Designing a minibinder against BTBD19

The target is human BTB/POZ domain-containing protein 19 (BTBD19): MEPLGLVVHGKAEPFSAALRSLVNNPRYSDVCFVVGQERQEVFAHRCLLACRCNFFQRLLGTEPGPGVPSPVVLSTVPTEAFLAVLEFLYTNSVKLYRHSVLEVLTAAVEYGLEELRELCLQFVVKVLDVDLVCEALQVAVTFGLGQLQERCVAFIEAHSQEALRTRGFLELSAAALLPLLRSDKLCVDEAELVRAARSWARVGAAVLERPVAEVAAPVVKELRLALLAPAELSALEEQNRQEPLIPVEQIVEAWKCHALRRGDEARGAPCRRRRGTLPREHHRFLDLSFK

The starting binder has 81 residues: SKIVFIRIYAWRHSPERIIRYAWEEAREYAEEGYEVWIFIYGGTEEELRRILEALKELLEKLGFKVRIEIKDGTIWIEAKE

Folding the sequences together gives this model.
Amino acid sequence: MEPLGLVVHGKAEPFSAALRSLVNNPRYSDVCFVVGQERQEVFAHRCLLACRCNFFQRLLGTEPGPGVPSPVVLSTVPTEAFLAVLEFLYTNSVKLYRHSVLEVLTAAVEYGLEELRELCLQFVVKVLDVDLVCEALQVAVTFGLGQLQERCVAFIEAHSQEALRTRGFLELSAAALLPLLRSDKLCVDEAELVRAARSWARVGAAVLERPVAEVAAPVVKELRLALLAPAELSALEEQNRQEPLIPVEQIVEAWKCHALRRGDEARGAPCRRRRGTLPREHHRFLDLSFK
Amino acid sequence: SKIVFIRIYAWRHSPERIIRYAWEEAREYAEEGYEVWIFIYGGTEEELRRILEALKELLEKLGFKVRIEIKDGTIWIEAKE
């Protein structure tokens, strides 16, 4: 008969607390990270990093150099986010905070930490608010996080006017802005959306050192100009002369929809009213079939 | 060996600033014996190709071996001793 054996377990909390005491502790450390813009030193232990993370296994190589710990510079990750990653790697647990979770999520994606990524995603969804949602959307688009992207878009659709006024909105990439402008569910009048797009393009123009029209080119076709009142469209033309945003052809097509009452030509996406908005008098021709 | 990890978000900087920053950082760290890992996120495929072509040309003039991977919008540049 083979001898019987039983797996027994010690208490998890004291074990975890012992490992947590090694986070950023020079004692027994054999690698030093220089983290963030302030170049803060963070001490770590290669054995824990390499066994828990294939990215660090590859990054740190097979052996430490002789003498002092080898420096590893992480120029853009915030120290708080990096320490959270280390705590997770050492203890299999970490406290997440709203102010840092998007950076922890970014690091989890970069380091291939699938479980930490999923935990961060769950936390982001729980703490989403108007001031966080656009930054979360940008992270989702940047790293292809489809579920987070859908949740962020849905949140913005429910809080459209507030969300469009945030700094996070102005800092979106064109790729992150496109899903919003394509949405039929935005609760924003199209005139307000055009103004928001111009504000967005101005910030992008300053950041990218390019003309407003070039920054806006990838997204302006999603603006539904036929929904503008004639006075609003005329004001847009005046603004466009002084600061070009929208190609003249697109403005001309909007005027054609008004002048010719060509609902069938305008039945594509550019003339559909956003579902969260109230109908206006000048929308009446958009509902008619021309026979 | 020494390693530097640099992350750049393409929608936050002009391509010209990205190229200059990445080149200057890669040169300085490689001259100090660092292996340089640069990750560039975002940007269109055309923008990334333009950045990669410029960085490859500049780094090859300095004798660095350049490895370029585009599949995930991630750029890997390995400095050669």

The binder's first strand pairs with the target's backbone at V73 and S75, beside hydrophobic F55 and L59. The site continues across the target's acidic E103 and E110, past T142 and F143, to L208, E209 and R210. All structures and outcomes here are computed, not measured.

1. Binder H13, in a loop, grazes target V207 and L208, while L52 and L62 in the binder's second helix make no lasting contact. What happens to binding if we go with H13->Y + L52->F + L62->A?

Result: Predicted binding is roughly unchanged, so we keep the starting design. The tyrosine only skims the same two residues.

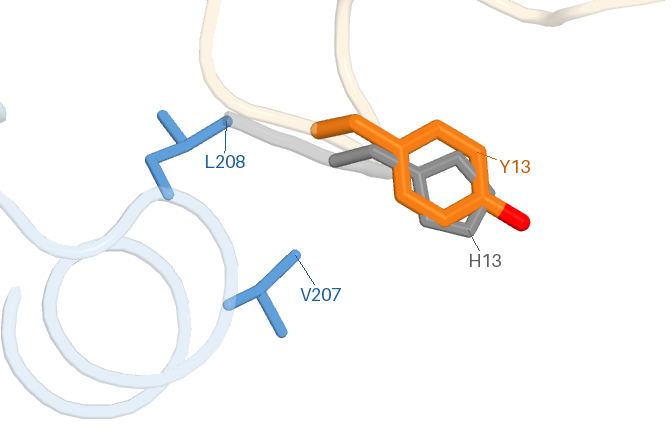
H13->Y beside target V207 and L208, with the old side chain gray, the new one orange and target residues blue. Here and below, any dashes link polar atoms that lie close in one sampled model; some don't hold up in repeat predictions, and the text doesn't count them.

2. Binder Y9, on the first strand, just reaches target T106, and the binder's loop residue F64 has no steady partner. Is binding gained or reduced with Y9->W + F64->L?

Result: Gained, by a large predicted margin, making this the running best. W9 lies against target T106, T142 and F143. Its larger ring probably fills space that tyrosine leaves open, though neither change is tested alone.

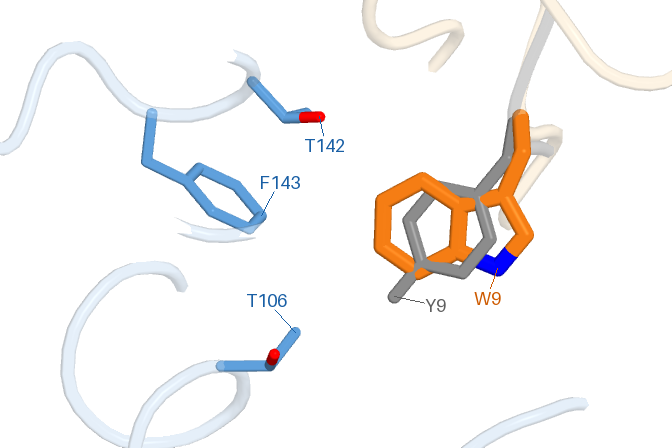
Y9->W with target T106, T142 and F143.

3. Binder A10 in a loop, L52 and L62 in the second helix and K80 on the fourth strand all lack stable target contacts. Does A10->L + L52->F + L62->A + K80->R compromise binding relative to the running best?

Result: No, it is a predicted improvement, and all four carry forward. Binder W37 now meets target F55 and L59, but no new side chain engages the target, so the cause is unclear.

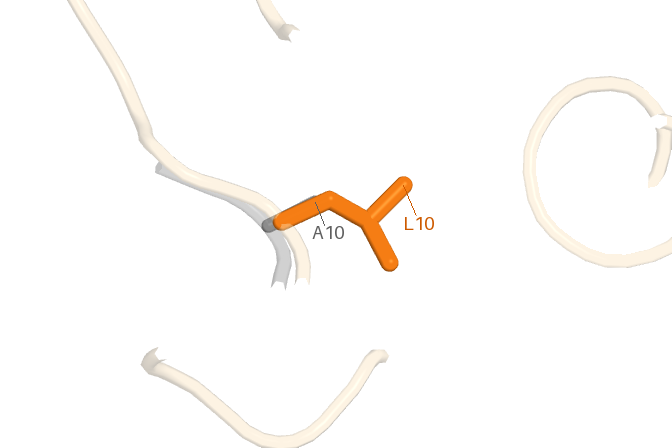
A10->L, with no target residue near enough to draw.

4. Binder L10, Y21 in the first helix and T74 on the fourth strand have no regular target partners. Does L10->A + Y21->W + T74->W disrupt association with the target?

Result: No, modelled association is about the same, and the running best stands. Binder W74 reaches target V109 and F143, so added contact need not bring a net gain.

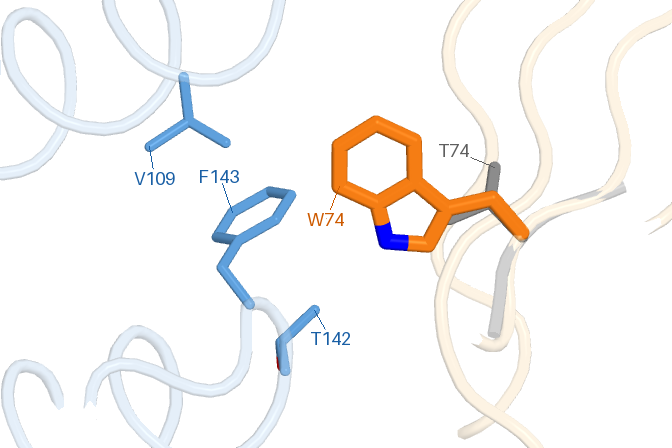
T74->W with target V109, T142 and F143.

5. Binder R7, on the first strand, forms salt bridges with target E103 and E110 and hydrogen-bonds to the T76 backbone. Binder L10 and second-strand F39 make no steady contact. Does R7->M + L10->A + F39->R render the binder less effective?

Result: Yes, far less effective in the prediction, and the changes are dropped. M7 touches target T76 and E110 but has no charge to offer. Losing both salt bridges is the likely cost, even though binder R39 now pairs with target E110.

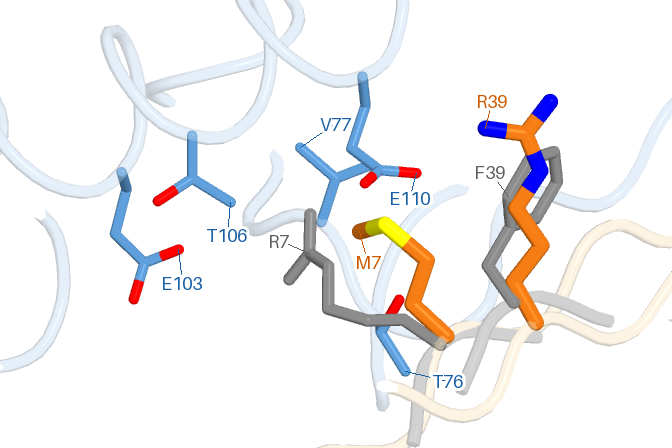
R7->M + F39->R with target T76, V77, E103, T106 and E110.

6. In the first helix, binder E16 forms a salt bridge with target R210, while binder R17 both pairs with and rests against target E209. Does E16->W + R17->K impair binding?

Result: Yes, predicted binding is impaired, and neither change stays. W16 finds no partner, and K17 keeps the salt bridge without the packing. Either loss could be responsible.

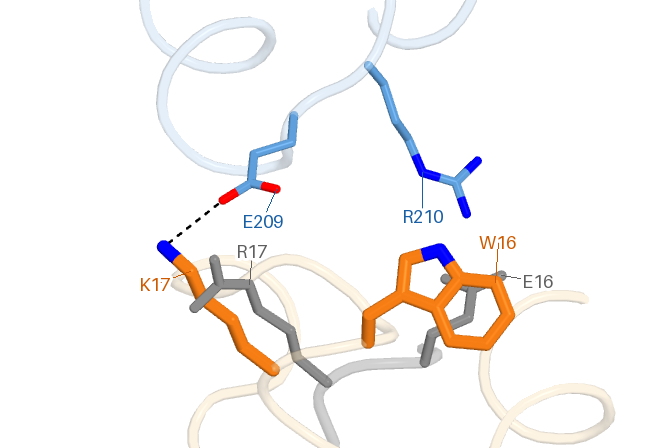
E16->W + R17->K with target E209 and R210.

7. Binder S14, in a loop, rests on target L208, while binder L10 and F39 remain unengaged. What happens to binding with L10->A + S14->D + F39->R?

Result: Little changes in the prediction, and the running best holds. D14 forms a salt bridge with target R210, and binder R39 hydrogen-bonds to the backbone of target E110. Design 5 shares two of these changes, which points to R7->M as its main liability.

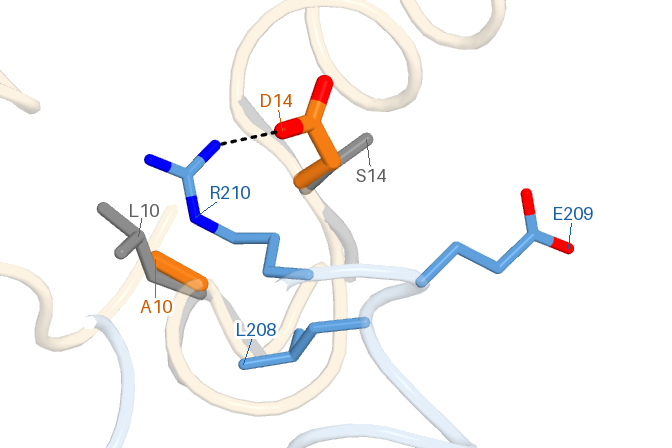
S14->D + L10->A with target L208, E209 and R210.

8. Binder L10 and F39 still hold nothing on the target. Is binding gained or reduced with L10->A + F39->W?

Result: A gain is predicted, and both changes are kept. W39 sits against target F55 and E110, A10 brushes target L208, and binder W37 adds target R58. The broader indole plausibly spans a gap that phenylalanine cannot.

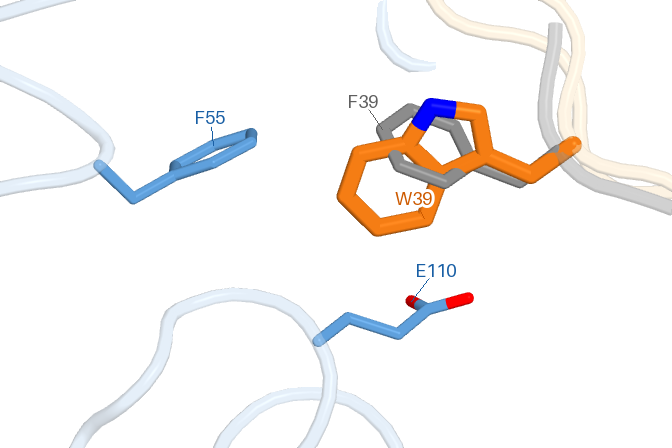
F39->W with target F55 and E110.

9. Binder A10 and E16 lightly touch target L208 and R210 respectively, and binder W39 leans on target F55 and E110. Does A10->S + E16->D + W39->F compromise binding relative to the running best?

Result: Yes, computed binding suffers, so we discard the set. S10 behaves much like alanine, but D16 and F39 make no lasting contact. The lost tryptophan packing is the likeliest cause.

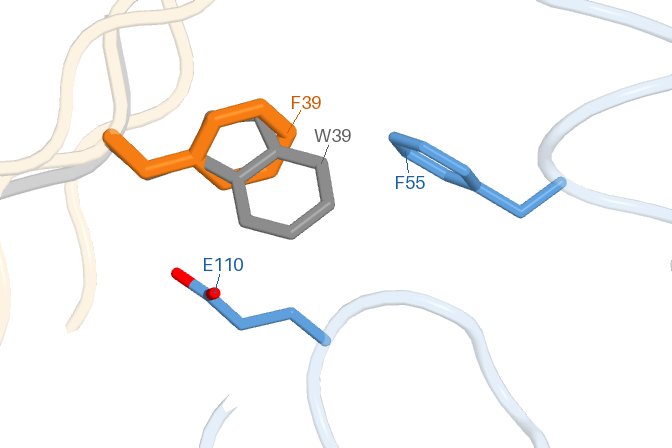
W39->F with target F55 and E110.

10. Binder W11, in a loop, covers target Q138, T142 and S173. Binder E24 in the first helix has no target partner, and W39 meets target F55 and E110. Does W11->Y + E24->K + W39->F disrupt association?

Result: Yes, slightly, in the prediction, and the running best stays. Y11 retains target Q138 and S173 but loses T142, while K24 and F39 engage nothing. Either smaller ring could explain the dip.

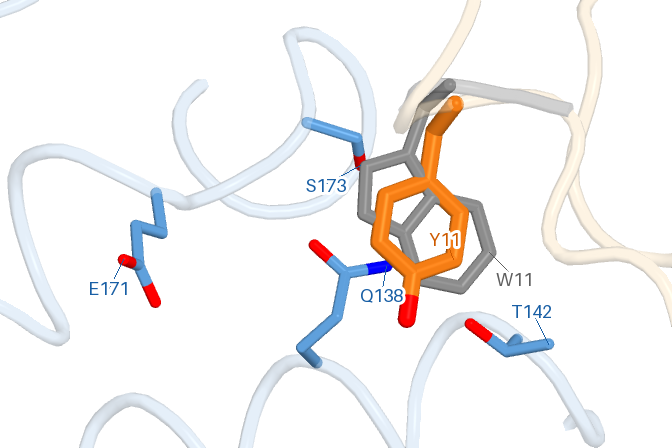
W11->Y with target Q138, T142, E171 and S173.

11. Binder H13 skims target V207 and L208, and binder W39 lies on target F55 and E110. Does H13->W + W39->F render the binder less effective?

Result: Yes, it is predicted to be less effective, and we keep neither. W13 makes no closer contact despite its bulk, so suspicion again falls on the packing lost at binder position 39.

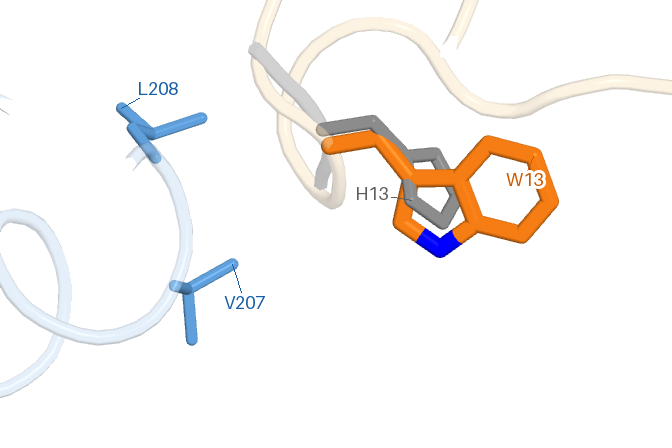
H13->W with target V207 and L208.

12. Binder I3, on the first strand, touches target L59 and makes backbone hydrogen bonds with P71 and V73. Does I3->F impair binding?

Result: No, it improves predicted binding and joins the running best. F3 keeps those contacts and adds target V72. Binder F5 also trades target E110 for F55, L59 and V72, suggesting that the two rings fill this hydrophobic patch together.

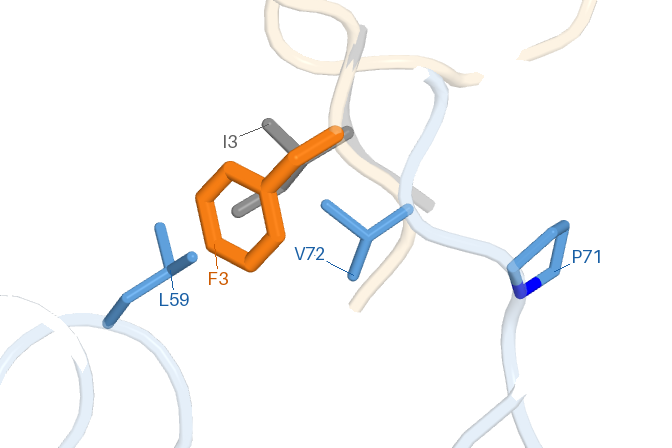
I3->F with target L59, P71 and V72.

13. Binder I6, on the first strand, grazes target S75 and T76. Binder S14 touches target L208 and hydrogen-bonds to E209, and binder E47 in the second helix pairs with target R210. What happens with I6->Q + S14->T + E47->Q?

Result: Predicted binding hardly moves, and the running best remains. Q6 gains a hydrogen bond to target S75, T14 loses the one to target E209, and Q47 gives up the salt bridge. These effects may cancel.

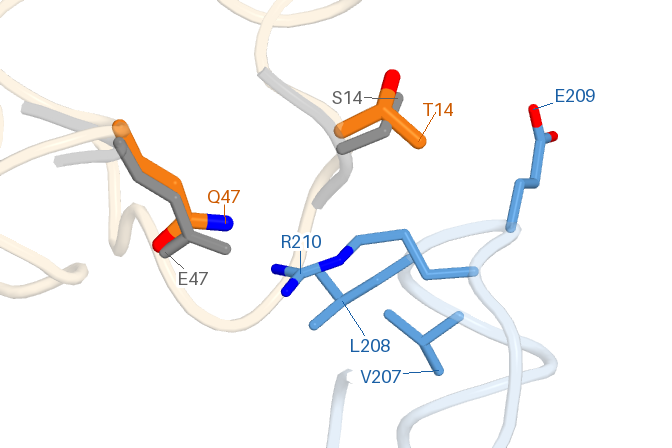
S14->T + E47->Q with target V207, L208, E209 and R210.

14. Binder F3 and its strand neighbor F5 share target L59 and V72, with F5 also reaching target F55 and L74. Is binding gained or reduced with F3->I + F5->L?

Result: Slightly reduced, as modelled, so both phenylalanines stay. Strand pairing largely survives, but I3 packs only against target L59, and L5 only against target L74. Undoing design 12 might alone explain the decline.

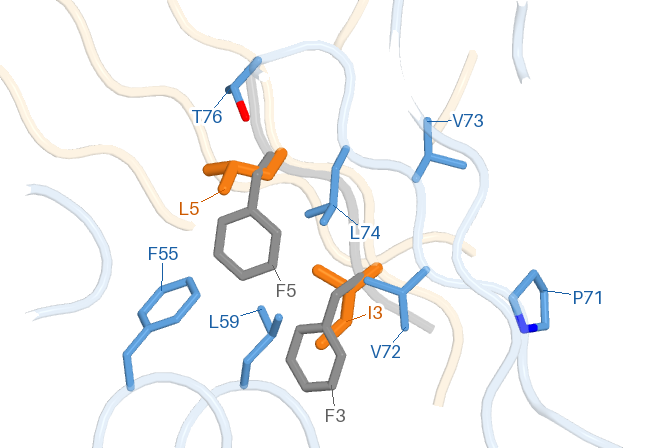
F3->I + F5->L with target residues including F55, L59, V72 and L74.

15. Binder E25, in the first helix, has no sustained target contact. Does E25->M compromise binding relative to the running best?

Result: No, it roughly matches it in the prediction, and is not adopted. Methionine finds no partner either, which probably explains the indifference.

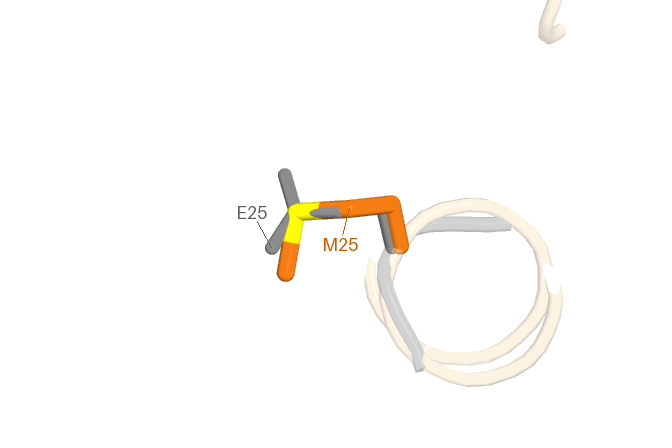
E25->M, with no target residue close enough to show.

16. Binder W39 still rests against target F55 and E110. Does W39->F alone disrupt association?

Result: Yes, predicted association weakens, and tryptophan stays. F39 loses both contacts, and binder F5 shifts from target F55, L59 and V72 to E110. This isolates the value of W39 and supports our reading of designs 8, 9 and 11.

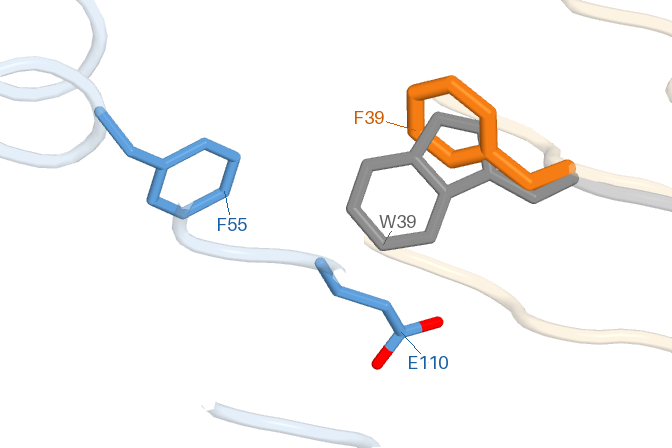
W39->F beside target F55 and E110.

The best overall is design 12, predicted to bind far better than the start. It carries I3->F + Y9->W + F39->W + L52->F + L62->A + F64->L + K80->R.

Its sequence is: SKFVFIRIWAWRHSPERIIRYAWEEAREYAEEGYEVWIWIYGGTEEELRRIFEALKELLEKAGLKVRIEIKDGTIWIEARE

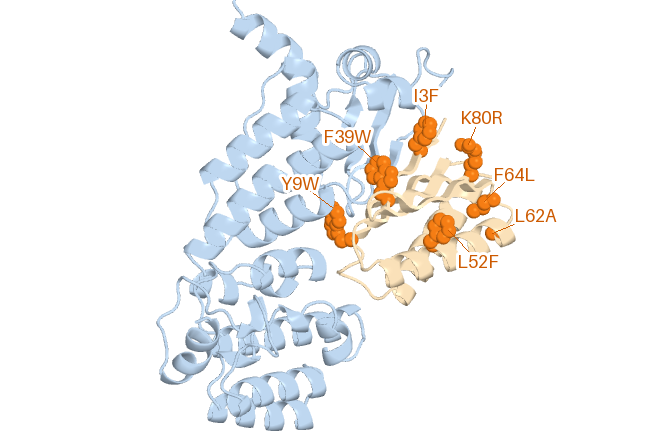
The final complex, with the target pale blue, the binder pale orange and side chains that differ from the start as orange spheres.

So what does this target want? The predictions favor a first strand that pairs with the backbone of target P71, V73 and S75, with phenylalanines at binder positions 3 and 5 facing the hydrophobic patch around target L59. They favor tryptophan at binder position 39, against target F55 and E110, and probably at 9, against target T106 and F143. Binder W11 and Y41 extend this aromatic surface, though neither is tested alone.

Charge appears to matter most at binder position 7, where arginine meets target E103 and E110. The predictions also favor keeping binder E16 and R17 together, near target R210 and E209. They argue against removing the charge at 7 or shrinking the rings at 3 and 39, and show no evident reward for added bulk at binder positions 13, 21 or 74.